Stepwise changes to a minibinder against glutathione reductase

The target was glutathione reductase from Carnobacterium, possibly a single domain of it: MDFTQVKGYSELDSGQISWLTNVYAQHMDTLDDPPKYTKENIDEVLWNNELQTMDVHFNNGEIVHYSSNGDWHYE

The starting design was a 78-residue minibinder: MSLEEFLRIGARLLSKAKTLESLERAIAVFERIGERFAVENYSDPAERKLVKNSVRQLYWRFKRRLIRLAEAEAAAAQ

Every structure and binding outcome described here was predicted by computation, and none was measured.

Step 1 made the changes Leu50Pro/Arg56Lys. The variant was predicted to perform worse than the template, the best design so far and here the starting one. In the binder's third helix, Leu50 had rested on target Asn49, while Arg56 had formed a salt bridge with target Glu44 and lain against target Leu46. The variant could not be placed reliably. Proline may have disturbed the helix, or lysine may have replaced arginine poorly.

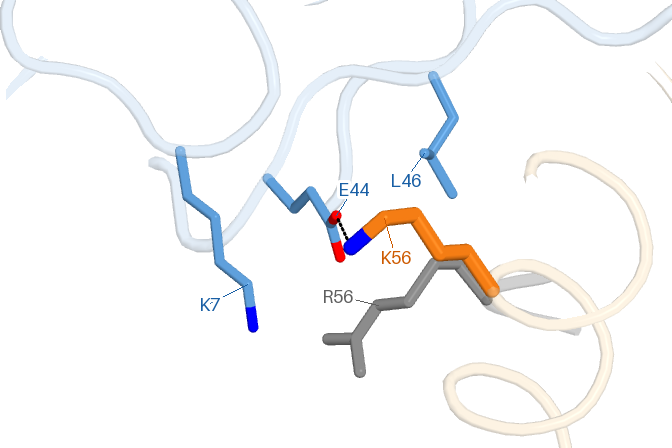
Arg56Lys, with the old side chain in gray, the new one in orange, and target Lys7, Glu44 and Leu46 in blue. The close-ups each come from a single predicted structure, whose polar contacts are dashed; the text counts only contacts that most of the models share.

Step 2 assessed Arg56Thr/Gln57Ser, which was modelled to bind far less strongly than the template. Binder Gln57 had shared target Leu46 with Arg56 and hydrogen-bonded to target Asp55. No dependable complex emerged, perhaps because the shorter side chains could not reach these strand residues.

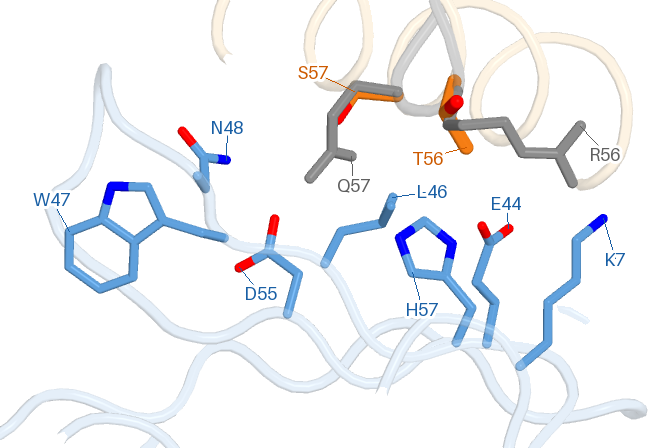
Gln57Ser and Arg56Thr, with target residues including Glu44, Leu46 and Asp55.

Step 3 introduced Arg56Phe alone, and predicted binding trailed far behind that of the template. The variant's placement was uncertain. Phenylalanine removed a positive charge near target Lys7 but could not pair with target Glu44, suggesting that the salt bridge outweighed any repulsion.

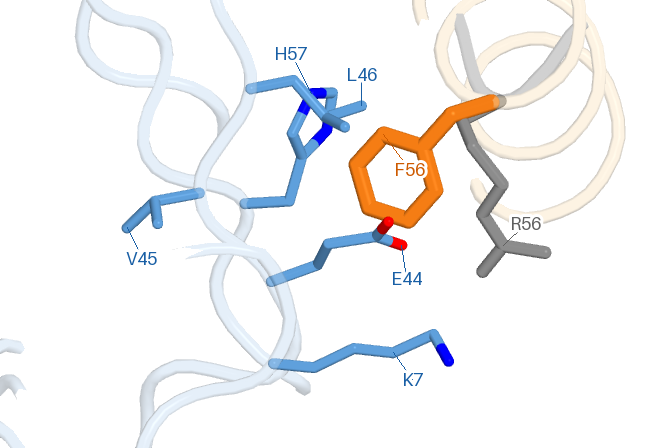
Arg56Phe overlaid on the earlier pose, near target Lys7, Glu44 and Leu46.

Step 4 tested Arg64Trp, whose computed affinity was lower than the template's. Binder Arg64 had lain against target Gly61, Ile63 and Glu75, forming a salt bridge with the last. The model gave no trustworthy arrangement for tryptophan, whose bulk or lack of charge may have suited this site poorly.

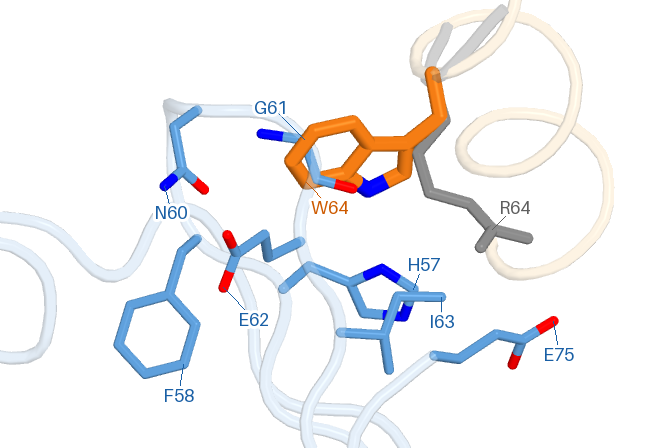
Arg64Trp overlaid on the earlier pose, near target Gly61, Ile63 and Glu75.

Step 5 gave Leu50Ile/Lys63Arg, which, set against the template, was a weaker predicted binder. Binder Leu50 had touched target Asn49, and binder Lys63 had formed a salt bridge with target Asp43. Both changes were conservative, yet the complex became uncertain, and the contacts did not explain why.

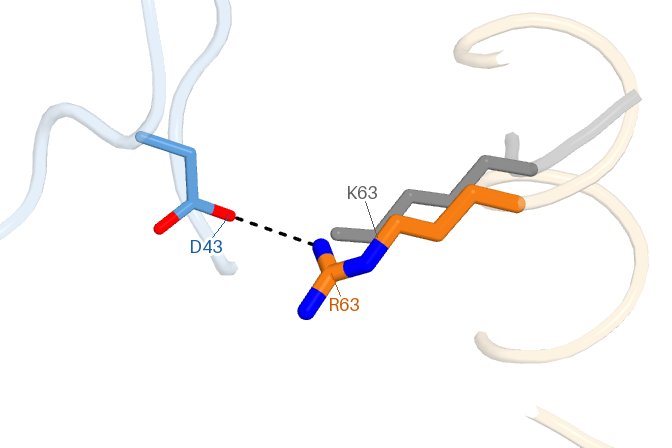
Lys63Arg beside target Asp43.

Step 6 evaluated Trp60Tyr, and the predicted effect on binding was strongly favorable. Like tryptophan, tyrosine sat against target Asp43, Glu44 and His57 and hydrogen-bonded to Glu44, but it also reached target Leu46. Elsewhere, binder Arg64 lost its salt bridge with target Glu75, and binder Ile67 left target Gly61. The smaller ring may have fitted the strands well enough to outweigh those losses. This variant became the template.

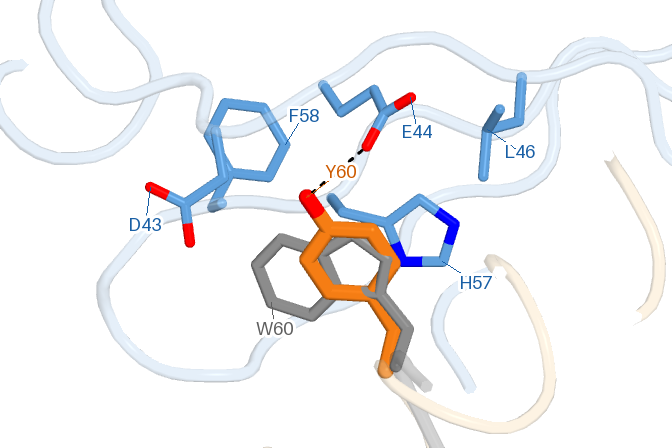
Trp60Tyr among target Asp43, Glu44, Leu46, His57 and Phe58.

Step 7 combined Leu50Gln/Arg56Asp/Gln57Asp/Arg64His and was predicted to perform far worse than the template. Binder Arg56 had paired with target Glu44, and binder Gln57 had hydrogen-bonded to target Asp55 and His57. No reliable pose remained. Two aspartates facing this acidic patch would probably be repelled, although the four changes were not separated.

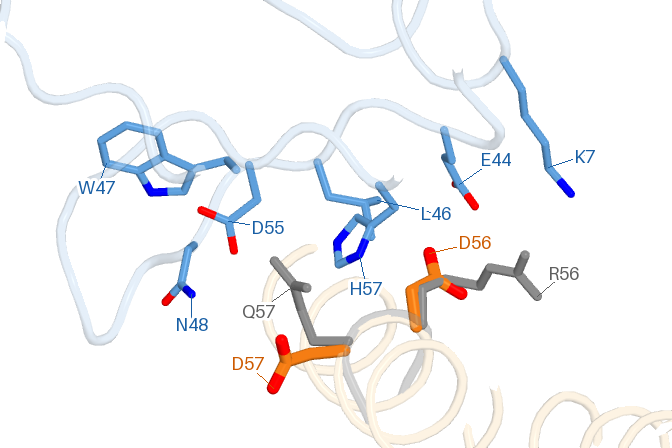
Gln57Asp and Arg56Asp overlaid on the earlier pose, near target Glu44, Leu46, Asp55 and His57.

Step 8 assessed Arg56Tyr, which was modelled to bind far less strongly than the template and had no well-defined placement. Even with a hydroxyl, an aromatic ring apparently could not replace arginine's charge pairing with target Glu44 and its fit along target Leu46.

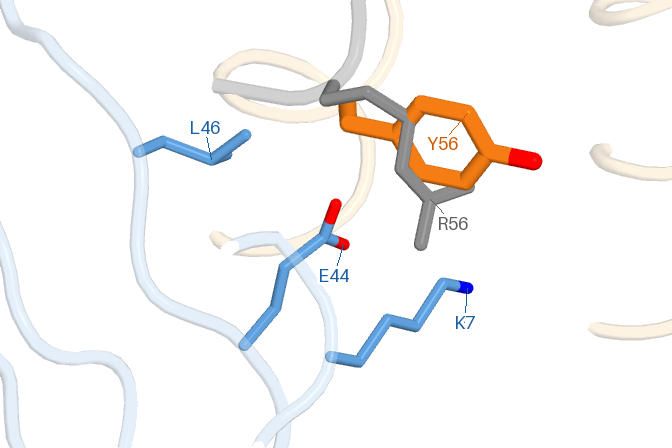
Arg56Tyr with target Lys7, Glu44 and Leu46.

Step 9 introduced Leu50Asn, and predicted binding resembled that of the template, which was kept. Asparagine rested on target Asn49 as leucine had, so this loop contact did not seem to require a hydrophobic side chain.

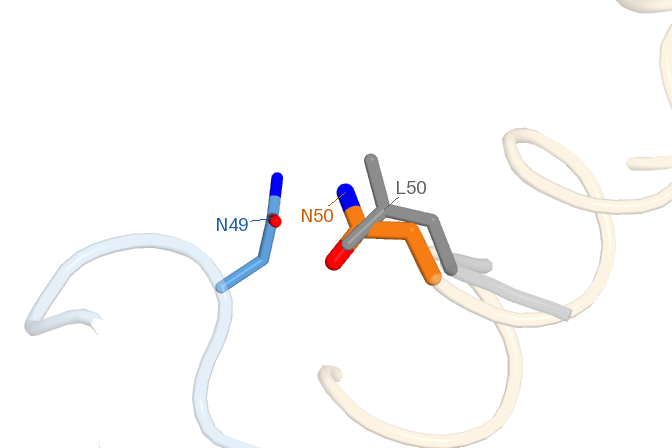
Leu50Asn beside target Asn49.

Step 10 tested Arg56Pro/Lys63Tyr/Arg68Glu/Glu71Asp, with a computed affinity far lower than the template's. Binder Arg68 and Glu71 had only grazed the target loop around Asn60, whereas binder Arg56 and Lys63 had paired with target Glu44 and Asp43. The complex was unresolved. Removing both salt bridges and putting proline within the helix were plausible causes.

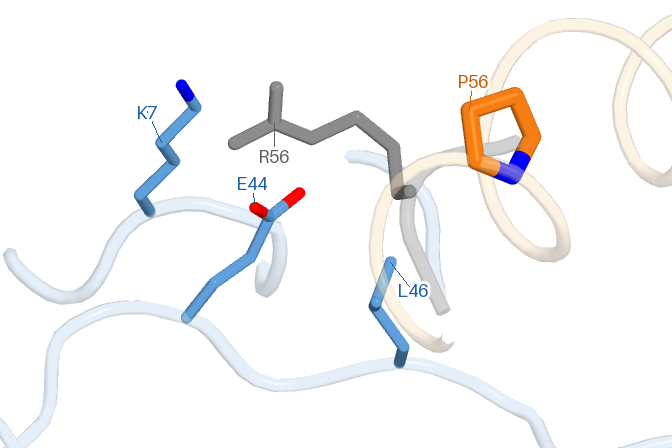
Arg56Pro overlaid on the earlier pose, with target Lys7, Glu44 and Leu46.

Step 11 gave Lys49Asn/Arg56Lys/Tyr60His/Glu71Ile, a far weaker predicted binder than the template. Binder Lys49 had hydrogen-bonded to the backbone of target Glu11, and binder Arg56 and Tyr60 had both engaged target Glu44 and Leu46. Replacing that pair may have undermined the interface, but no credible pose was available to show it.

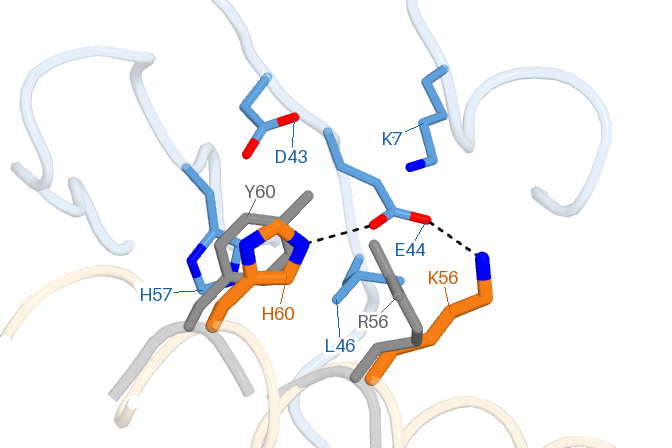
Tyr60His and Arg56Lys with target Lys7, Asp43, Glu44, Leu46 and His57.

Step 12 evaluated Leu50His/Arg64Lys, and the predicted effect was favorable. Histidine kept the contact with target Asn49. Lysine still touched target Gly61 and hydrogen-bonded to the backbone of target Glu75, though it no longer packed against that residue. Binder Asn53 and Arg68 gained hydrogen bonds to the target backbone at Trp47 and Asn60, respectively, while binder Gln57 lost its contacts with target Leu46, Asp55 and His57. The helix may have settled differently, and neither change could be credited alone. Both were carried forward.

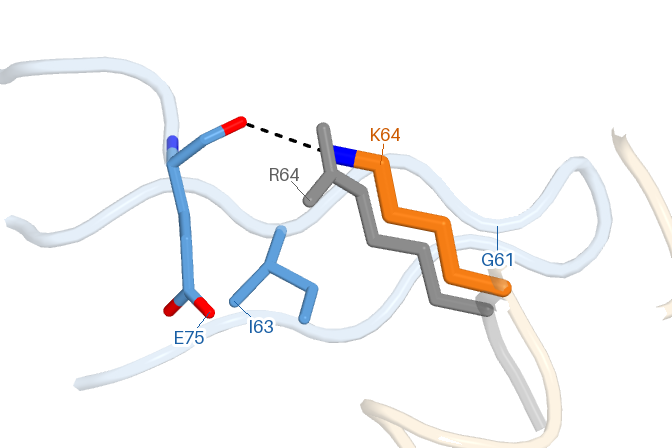
Arg64Lys with target Gly61, Ile63 and Glu75.

Step 13 combined Arg61Asn/Lys63Asn/Lys64Ser/Arg68Ile and was predicted to perform far worse than the template. Binder Lys63 and Arg68 had formed salt bridges with target Asp43 and Glu62, and binder Arg61 and Lys64 had lain near target Glu75. The variant found no convincing position, consistent with stripping four positive charges from a helix facing an acidic surface.

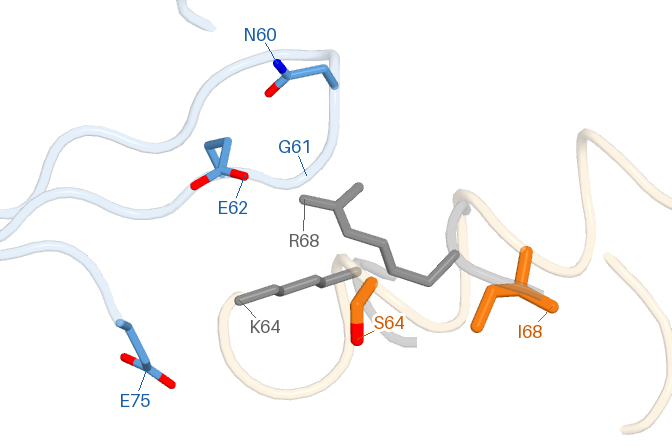
Arg68Ile and Lys64Ser overlaid on the earlier pose, with target Asn60, Gly61, Glu62 and Glu75.

Step 14 assessed Lys49Gln/His50Leu/Lys52Arg/Arg68Phe, which was modelled to bind less strongly than the template. Binder Gln49 touched target Glu11 without lysine's salt bridge or hydrogen bond, and binder Leu50 still met target Asn49. Neither Arg52 nor Phe68 of the binder held a lasting contact. Losing the bonds from position 68 to target Asn60 and Glu62 may have contributed, despite added packing of binder Arg56 against target Glu44.

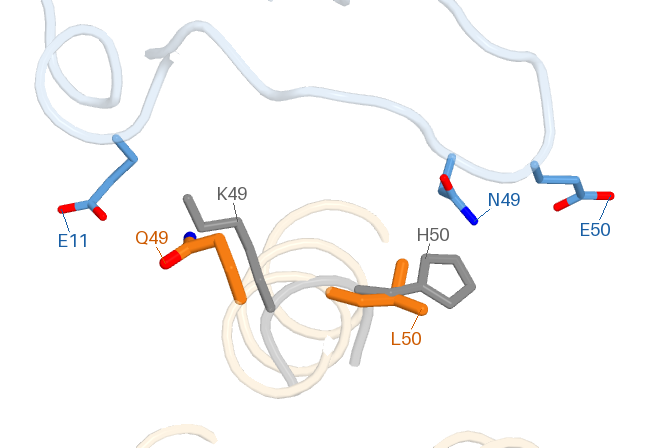
Lys49Gln and His50Leu with target Glu11, Asn49 and Glu50.

Step 15 introduced Phe37Tyr/Ala46Lys/Lys49Leu/His50Asn, and predicted binding surpassed that of the template. Binder positions 37 and 46 made no stable target contact before or after. Binder Leu49 lay against target Glu11 in place of lysine's polar bonds, binder Asn50 stayed on target Asn49, and binder Asn53 lost its bond to target Trp47. These contacts did not explain the gain, although they suggested that position 49 needed no charge. All four changes entered the template.

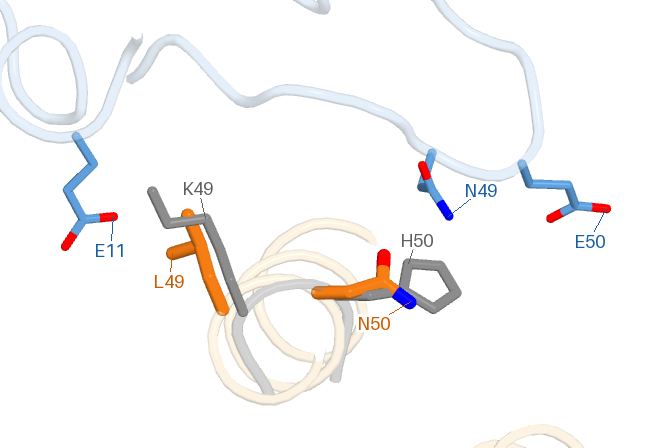
Lys49Leu and His50Asn with target Glu11, Asn49 and Glu50.

Step 16 tested Tyr60Lys/Ile67Leu, whose computed affinity was far lower than the template's. Binder Tyr60 had covered target Asp43, Glu44, Leu46 and His57, and binder Ile67 had touched target Asn60. The new geometry was unreliable. A flexible lysine probably could not reproduce the ring's packing, even beside acidic residues, though the leucine may also have mattered.

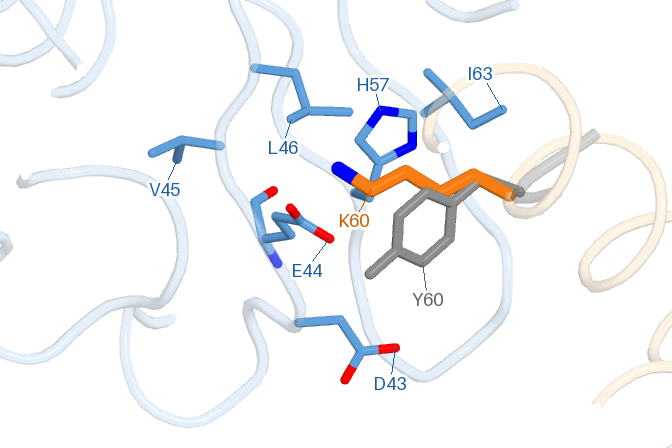
Tyr60Lys overlaid on the earlier pose, near target Asp43, Glu44, Leu46 and His57.

Step 17 gave Lys64Arg/Ile67Thr, which, set against the template, was a far weaker predicted binder. Arginine formed a salt bridge with target Glu75 while binder Arg61 lost its own, and threonine only brushed target Asn60. Binder Arg68 lost its hydrogen bond to that asparagine's backbone, and binder Gln57 switched from target Trp47 to Asp55. Competition for Glu75 or a looser hold on the target loop could have accounted for the decline.

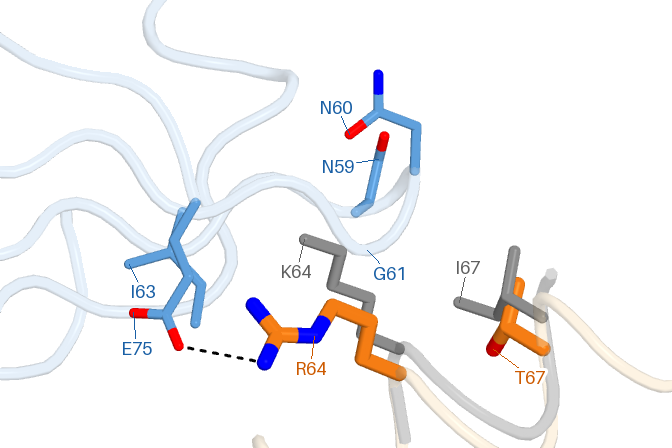
Lys64Arg and Ile67Thr, with target residues including Asn60, Gly61 and Glu75.

Step 18 evaluated Arg32Thr, and the predicted effect was neutral. This position in the binder's second helix made no persistent target contact with either side chain, and the template was retained.

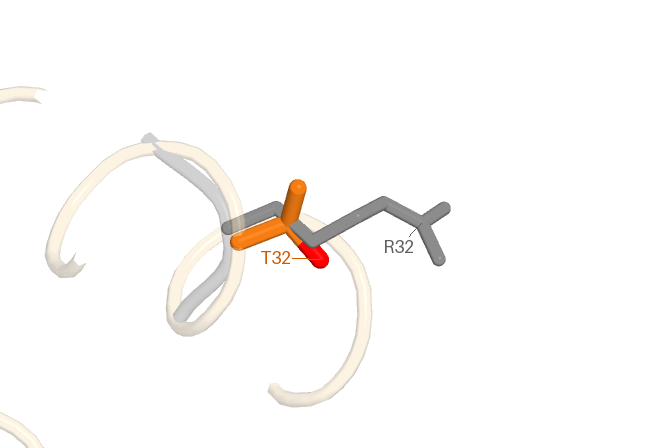
Arg32Thr, with no target residue close enough to be drawn.

The best design overall came from step 15 and was predicted to bind far better than the starting design. It carried Phe37Tyr/Ala46Lys/Lys49Leu/Leu50Asn/Trp60Tyr/Arg64Lys.

Its sequence was: MSLEEFLRIGARLLSKAKTLESLERAIAVFERIGERYAVENYSDPKERLNVKNSVRQLYYRFKKRLIRLAEAEAAAAQ

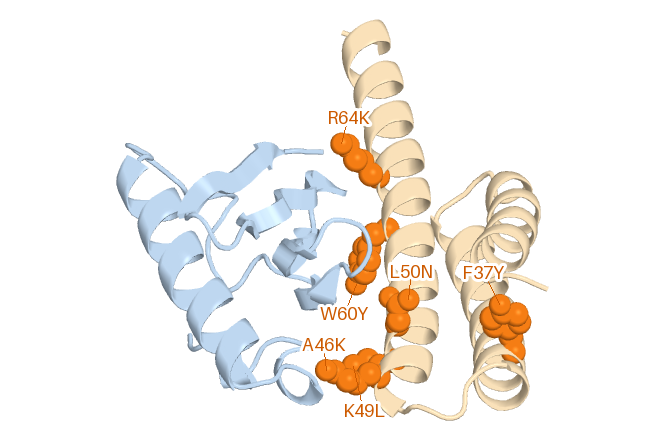
The final complex, with the target in pale blue, the binder in pale orange and side chains that differ from the start as orange spheres.

For this target, the predictions favored a positively charged helix laid across acidic strands and neighboring loops. Binder positions 56 and 60 appeared to carry the interface, both engaging target Glu44 and Leu46. Position 56 favored arginine, since every variant replacing it fared worse, although only phenylalanine and tyrosine were tested alone. Position 60 favored tyrosine, a compact ring with a hydrogen-bonding hydroxyl and the only single change to improve predicted binding.

Around that center, the favored binder paired Lys52, Arg61 and Lys63 with target Glu11, Glu75 and Asp43, respectively. Its Gln57, Lys64 and Arg68 hydrogen-bonded to the target backbone at Trp47, Glu75 and Asn60, and its Ile67 rested on that last residue. Support for these positions came mostly from contacts and combined changes. Binder position 50 accepted leucine, asparagine or histidine, and position 49 accepted leucine. The predictions argued against aromatic rings at 56 and tryptophan at 64 and, less directly, against proline in the third helix, acidic or short side chains at 56 and 57, lysine or histidine at 60, and removal of the positive charges from 61 to 68.